The target is the N-terminal domain of an IS110-like transposase from the Bacteroidota/Chlorobiota group of bacteria. Transposases are enzymes that move segments of DNA. The binder is a minibinder of 76 residues, and mutations are tried on it in turn, each on the best design so far, which we call the baseline. All the structures and binding effects described here are computer predictions; none has been measured in a laboratory.

Target sequence: MDIYVGADISKGYADFAISDGEGQIRKELQLDDTRRGHDRAVRLMRELNKRAGKEEELVVGMEATGGMEANWLQLFEDLSEELDLTVYRLNALVLRKFAEQQLHGGKTDRISARRIATFLRRGSIEEHHPLSETGAEPGLRTLSR

Starting binder sequence: MVLYRKEYKKGGYYIIVELEKDGDYFYQEMEVESDKGGPPTIADTPDIERFRESLSNYFSKEEVEEIIKKLKENMQ

A model of the two together, with the target as the first chain:
Amino acid sequence: MDIYVGADISKGYADFAISDGEGQIRKELQLDDTRRGHDRAVRLMRELNKRAGKEEELVVGMEATGGMEANWLQLFEDLSEELDLTVYRLNALVLRKFAEQQLHGGKTDRISARRIATFLRRGSIEEHHPLSETGAEPGLRTLSR
Amino acid sequence: MVLYRKEYKKGGYYIIVELEKDGDYFYQEMEVESDKGGPPTIADTPDIERFRESLSNYFSKEEVEEIIKKLKENMQ
Repeated sequence: MDIYVGADISKGYADFAISDGEGQIRKELQLDDTRRGHDRAVRLMRELNKRAGKEEELVVGMEATGGMEANWLQLFEDLSEELDLTVYRLNALVLRKFAEQQLHGGKTDRISARRIATFLRRGSIEEHHPLSETGAEPGLRTLSR
Repeated sequence: MVLYRKEYKKGGYYIIVELEKDGDYFYQEMEVESDKGGPPTIADTPDIERFRESLSNYFSKEEVEEIIKKLKENMQ
């Protein structure tokens, strides 16, 4: 089962939305940017990796936010060395343009994480260079006009 | 260890609120399930003010403050 994880990063915490390959949101979490929150995120990703088949994808993506994403991004980069996990740092303008093409969603951070998960499933992510494939910082090839 | 736990039924939601000590911090956790088939949600935080915000998605202002009071009473 293809699995897409949208992460909406805030100062001190993050919202997560887990989408399957059919676009159904299967679970949502809000976790603190602390040891306990990180441990729970790791356990979640390991569970999702087990549920994803060998021919299927597990993807996590988050918006580039000027540094608030750094701890979460590092956590998932480290995990991608152990798990079959692809990690994206997504361009904010691309996400905003994609969101404008959709009907207005809810008014909470959970809805934002859902939009990121939807983008990972349906959007043009080929324009982003995933961290887990190169070990390099992928934000250098951001979408420009 | 879990120091406080209470279950609620609110408008088609089953909600579990817990308080747990983990190291030097008290964590407030809320788990929400919908009987209408929406996804389960979890919020887990040591920040009481953010937890207040999470509670406000499901509870009235009076109920939120009563829950917060109970959580604080169980912190030692």

The site on the target centres on a strand running from Arg26 to Asp32, flanked by helix residues Arg35, Arg36 and Arg40. It is rich in positive charge, with Glu28 and Asp32 as negative exceptions. In the starting model, the binder's fourth strand pairs with the target strand through backbone hydrogen bonds. Acidic residues on binder strands 2, 3 and 4 face the target's arginines, and Arg50 on the binder's first helix reaches target Tyr13 and Asp32.

Q: The first mutant carries two mutations on binder strand 4, T41V and A43V. Thr41 rests against target Glu28, while Ala43 only grazes target Gln30. What do two valines do here?

A: The modelled interface improves, and this mutant becomes the baseline. Val43 now sits firmly against Gln30, while Val41 has less contact with Glu28 than the threonine had. The larger nonpolar side chain at 43 may help by covering more of Gln30, but the mutations were made together, so neither can be given the credit.

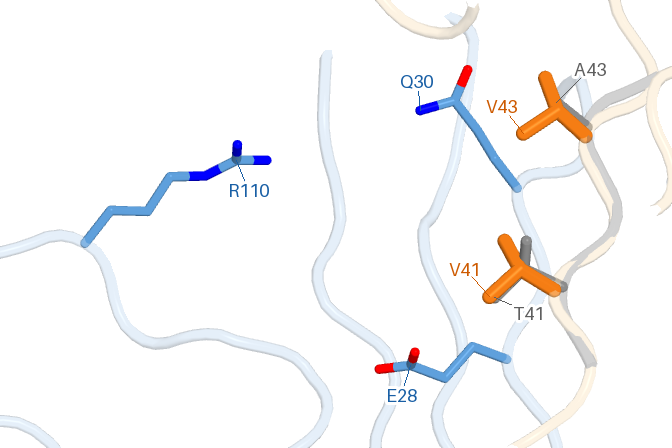
T41V and A43V near target residues Glu28, Gln30 and Arg110, with old side chains in gray, new ones in orange and the target's residues in blue. In every panel, a dashed line is a polar contact in that particular model; the discussion ignores those that don't recur across predictions.

Q: Binder Glu20, on strand 2, forms a salt bridge with target Arg36. What happens with E20L?

A: Predicted affinity decreases, and the baseline stays as it was. Leu20 makes only slight contact with Arg36. Binder Ile42 gains contact with target Lys27, but binder Asp44 loses some with target Arg40. A likely reason is that leucine offers nothing polar to a charged arginine.

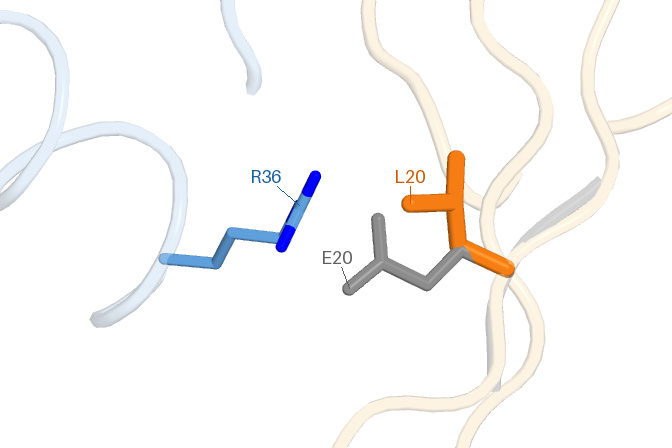
E20L beside target residue Arg36.

Q: Pro40 opens binder strand 4, where its backbone hydrogen-bonds with the backbone of target Glu28. What does P40T change?

A: This mutation is predicted to strengthen binding by a large margin, and it joins the baseline. The backbone of Thr40 pairs with both Arg26 and Glu28 of the target, and the residue also lies against target Lys27. Asp44 again loses some contact with Arg40. Proline's backbone is less able to hydrogen-bond than threonine's, which probably accounts for part of the gain.

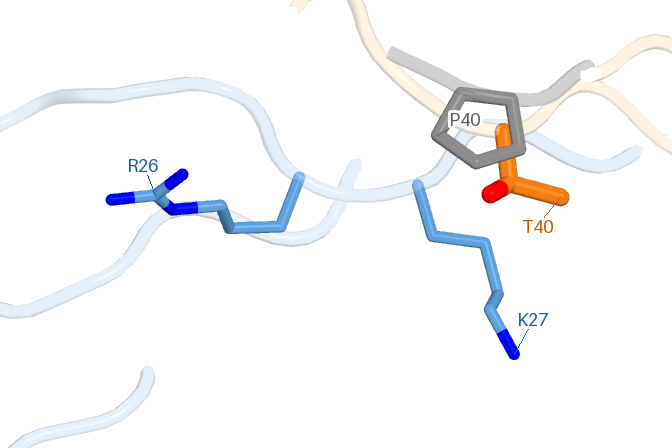
P40T beside target residues Arg26 and Lys27.

Q: Tyr27, on binder strand 3, hydrogen-bonds to target Thr34 and lies against target Arg36. Can a smaller nonpolar residue, Y27V, do its job?

A: The modelled interface deteriorates sharply, so the baseline is kept. Val27 still touches Arg36, but the hydrogen bond to Thr34 is gone, and binder Val43 loses its contact with Gln30. Valine lacks the tyrosine's broad aromatic ring, which may be what Arg36 needs beside it.

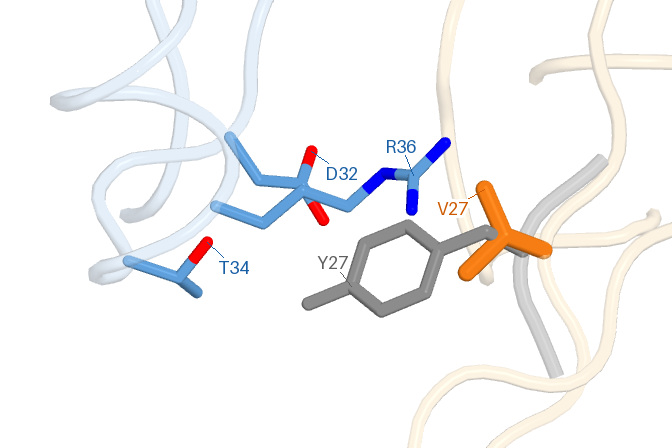
Y27V near target residues Asp32, Thr34 and Arg36.

Q: Two charges now enter binder strand 4 together, T40K and V41E. Thr40 pairs with target Arg26 and Glu28 through its backbone and touches Lys27; Val41 only brushes Glu28. How does the strand take them?

A: Predicted affinity decreases greatly, and both mutations are dropped. The listed contacts at 40 and 41 look the same as before, though binder Arg50 loses a hydrogen bond to target Gln30. Each new side chain sits near a target residue of like charge, Lys40 by Lys27 and Glu41 by Glu28, so repulsion is a plausible cause. The pair cannot be separated.

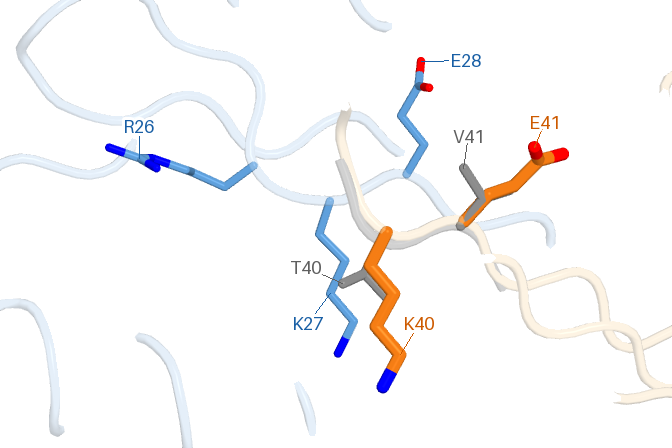
T40K and V41E near target residues Arg26, Lys27 and Glu28.

Q: Arg50, on the binder's first helix, rests on target Tyr13, hydrogen-bonds to target Gln30 and forms a salt bridge with target Asp32. What does R50M do?

A: It is predicted to weaken binding, and the baseline is unchanged. Met50 still lies against Tyr13 and Gln30, but has no listed contact with Asp32. A nonpolar side chain probably suits these polar neighbours poorly.

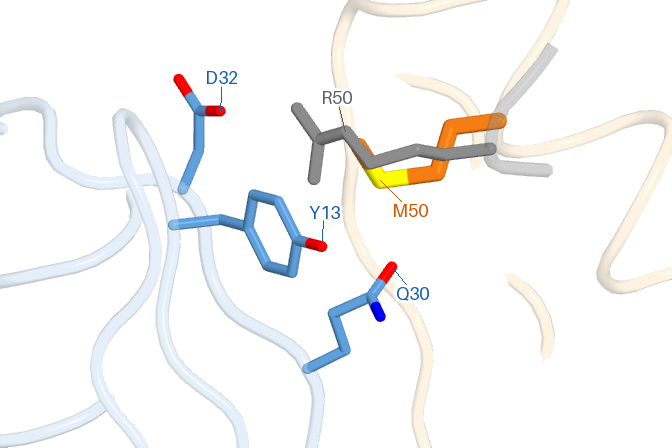
R50M near target residues Tyr13, Gln30 and Asp32.

Q: Asp44, on binder strand 4, shares backbone hydrogen bonds with target Gln30 and forms a salt bridge with target Arg36. What if it becomes a large aromatic, D44W?

A: The modelled interface deteriorates badly, and the mutation is not kept. The model cannot place Trp44 reliably, so its new contacts can't be read. What is certain is that the negative charge is gone from beside the target's arginines, and that loss may explain much of the drop.

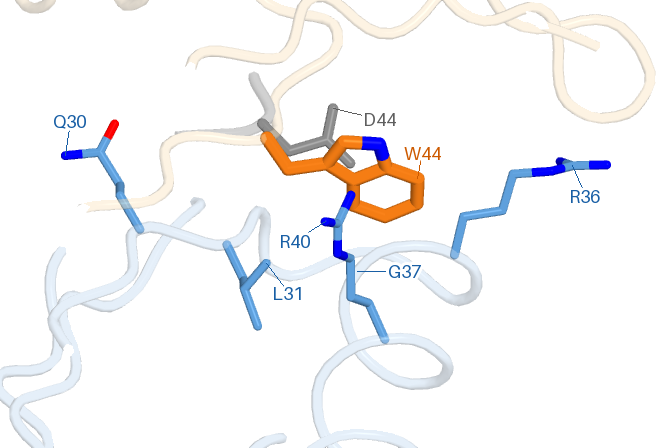
D44W near target residues Gln30, Leu31, Arg36, Gly37 and Arg40.

Q: Glu29, on binder strand 3, makes only light contact with target Arg36 in the current baseline. Does E29P matter?

A: Predicted affinity barely moves, and the baseline stands. Pro29 brushes Arg36 and Arg40, while nearby Tyr27 loses its hydrogen bond to Thr34. Since Glu29 was making little contact in this model, there was perhaps little to lose.

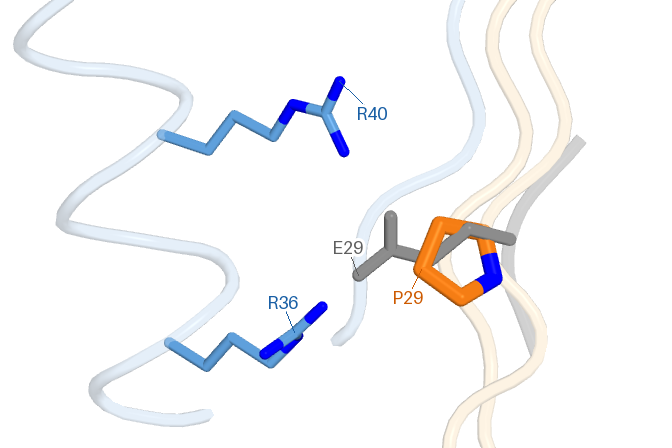
E29P near target residues Arg36 and Arg40.

Q: Back to binder Tyr27, with its hydrogen bond to target Thr34 and its contact with target Arg36. Would a negative charge serve instead, as in Y27D?

A: No: this mutation is predicted to weaken binding severely, and Tyr27 remains. Asp27 has no dependable position in the model, so its contacts are unknown. Opposite charge alone apparently does not make up for the missing aromatic ring.

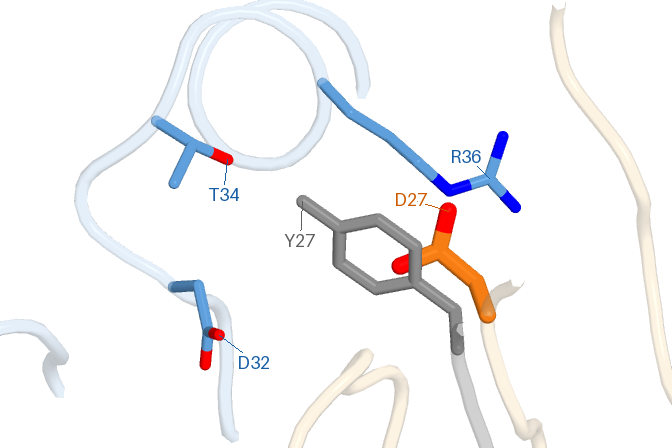
Y27D near target residues Asp32, Thr34 and Arg36.

Q: The next mutant pairs Y27F with I42L. Tyr27 has the contacts just described; Ile42, on binder strand 4, pairs through its backbone with target Glu28 and Gln30 and lies against target Leu29. Do these gentler swaps register?

A: The modelled interface is essentially unchanged, and neither mutation is carried forward. Phe27 keeps its contact with Arg36 without the hydrogen bond to Thr34. Leu42 keeps its partners and adds Arg40, while Thr40 loses contact with Lys27. Both swaps preserve the general character of the side chain, which fits the flat result, though one could be masking the other.

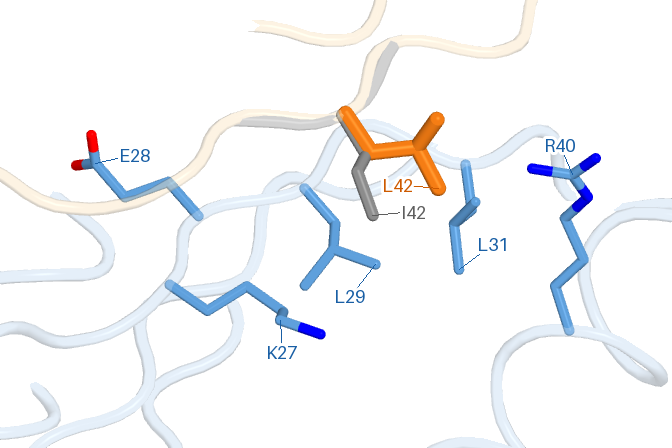
I42L near target residues Lys27, Glu28, Leu29, Leu31 and Arg40.

Q: Pro46 sits in the loop after binder strand 4, against target Asp32. What does P46R bring?

A: Predicted affinity increases, and Arg46 enters the baseline. Its backbone hydrogen-bonds to Asp32, and neighbouring Thr45 also gains a hydrogen bond to that residue. Replacing proline likely helps by leaving the backbone freer to hydrogen-bond; the model lists no salt bridge from the new arginine.

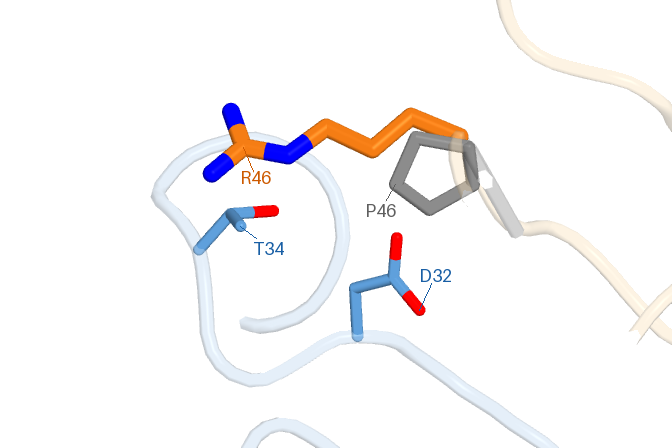
P46R near target residues Asp32 and Thr34.

Q: Binder Glu20 still holds its salt bridge with target Arg36. How does a small, uncharged but polar residue fare, E20T?

A: Predicted binding stays level, and the baseline keeps Glu20. Thr20 rests against Arg36 without a salt bridge. The full charge seems not to be essential here, perhaps because a polar side chain is enough.

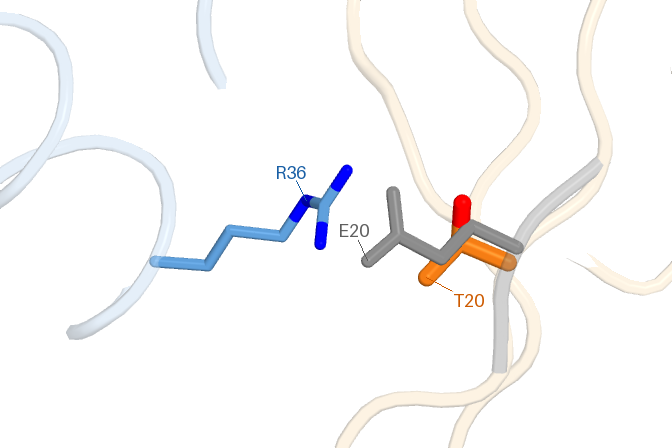
E20T beside target residue Arg36.

Q: Binder Arg50, which touches target Tyr13, Gln30 and Asp32, is now shortened and stripped of its charge in R50N. Does it hold?

A: The modelled interface neither improves nor deteriorates noticeably, and Arg50 stays. Asn50 only skims Tyr13 and Gln30, and the salt bridge to Asp32 is lost. Asparagine's polarity may make it more acceptable than methionine, though the baseline has also gained Arg46 since that earlier test.

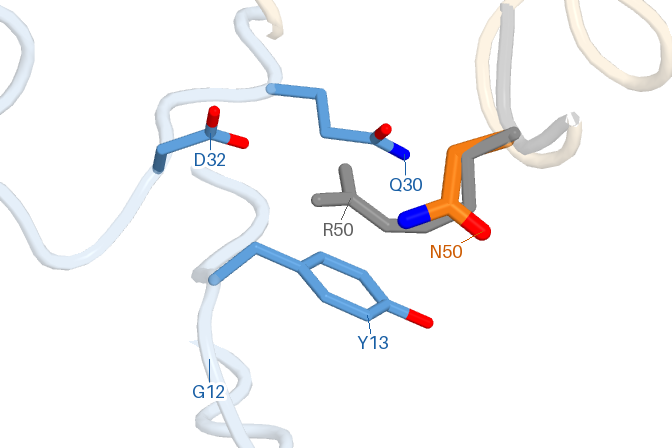
R50N near target residues Gly12, Tyr13, Gln30 and Asp32.

Q: Val43, on binder strand 4, lies against target Gln30. What does a polar ring do there, in V43H?

A: Predicted affinity is about the same, so the baseline is retained. His43 keeps the contact with Gln30, although binder Glu29 loses a salt bridge with Arg36. That preserved contact may be why the swap is tolerated.

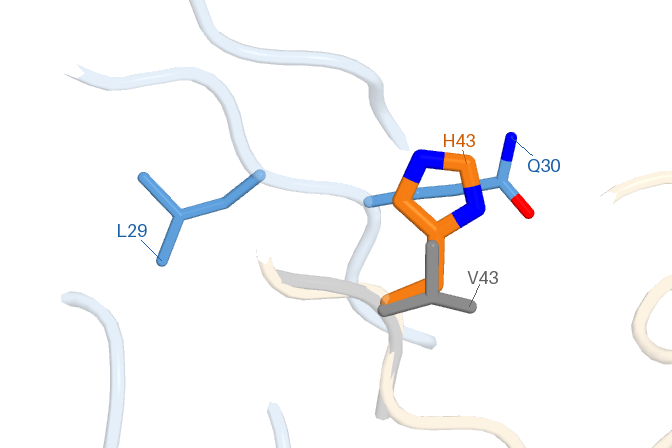
V43H near target residues Leu29 and Gln30.

Q: One more substitution for binder Glu20 and its salt bridge to target Arg36: E20Q keeps the approximate size but removes the charge. Is that enough?

A: It has no clear predicted effect on binding, and Glu20 is kept. Gln20 exchanges the salt bridge for a hydrogen bond to Arg36, consistent with a need for polarity more than charge.

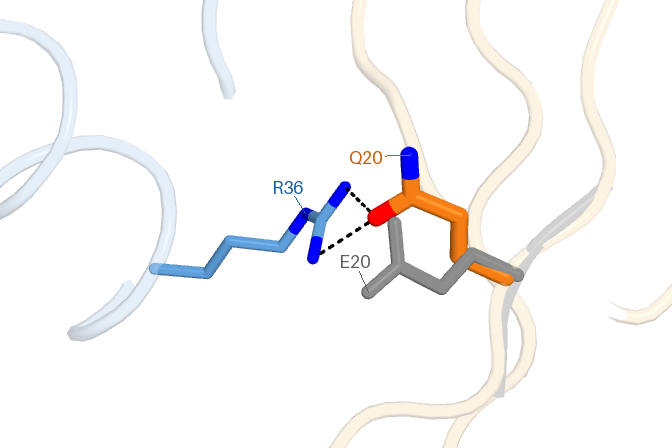
E20Q beside target residue Arg36.

Q: Thr45, near the end of binder strand 4, hydrogen-bonds to target Asp32. Would a long, positively charged side chain do better, T45K?

A: The modelled interface deteriorates greatly, and Thr45 stays. Lys45 turns to Gln30, with a hydrogen bond and close contact, and the bond to Asp32 disappears, as does Tyr27's to Thr34. Those losses may contribute, but the contacts don't fully explain so large a drop.

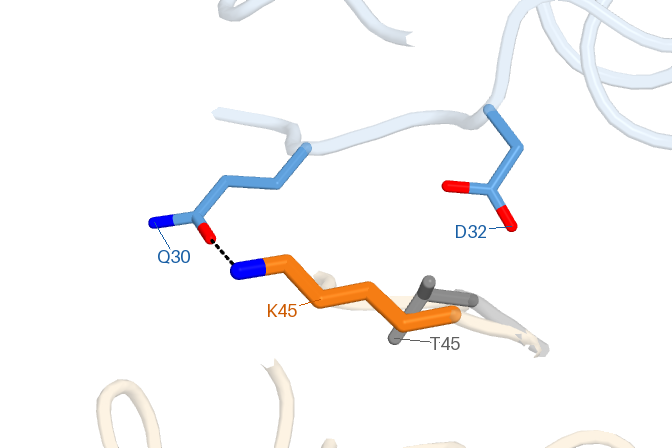
T45K near target residues Gln30 and Asp32.

The best design is therefore the P46R mutant, which carries T41V, A43V, P40T and P46R. Its interface is modelled with confidence, and its predicted affinity is far above that of the starting design.

Final binder sequence: MVLYRKEYKKGGYYIIVELEKDGDYFYQEMEVESDKGGPTVIVDTRDIERFRESLSNYFSKEEVEEIIKKLKENMQ

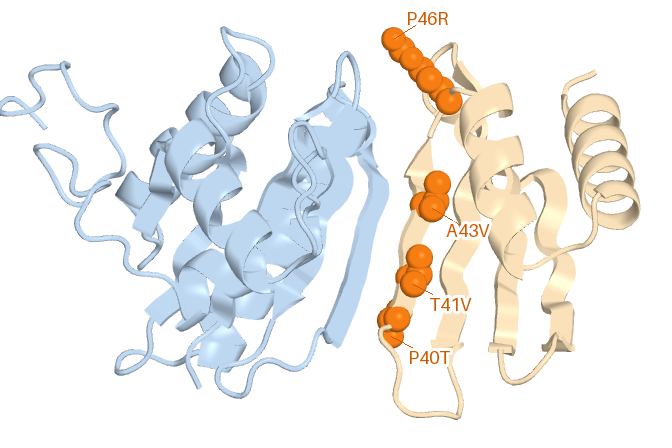
The whole final complex, with the target in pale blue, the binder in pale orange and the side chains that differ from the start as orange spheres.

What does this target want from a binder? The predictions favor a strand that pairs with target residues 26 to 32, with acidic and aromatic side chains facing the arginines beside it. Binder position 40 does better with threonine than proline, and position 46 better with arginine than proline. At 44, aspartate should stay; tryptophan, the only alternative tried, costs a great deal. Position 27 appears to need an aromatic ring: valine and aspartate both fail badly, while phenylalanine holds level alongside I42L. Position 20 accepts glutamate, glutamine or threonine, but not leucine. Position 50 tolerates asparagine in place of arginine, whereas methionine does worse. Position 43 takes valine or histidine equally well, and position 29 tolerates even proline. Threonine is the safer choice at 45, since lysine is heavily penalised. The predictions also warn against putting lysine at 40 together with glutamate at 41, although which one does the harm is unresolved, as is the separate value of the valines at 41 and 43.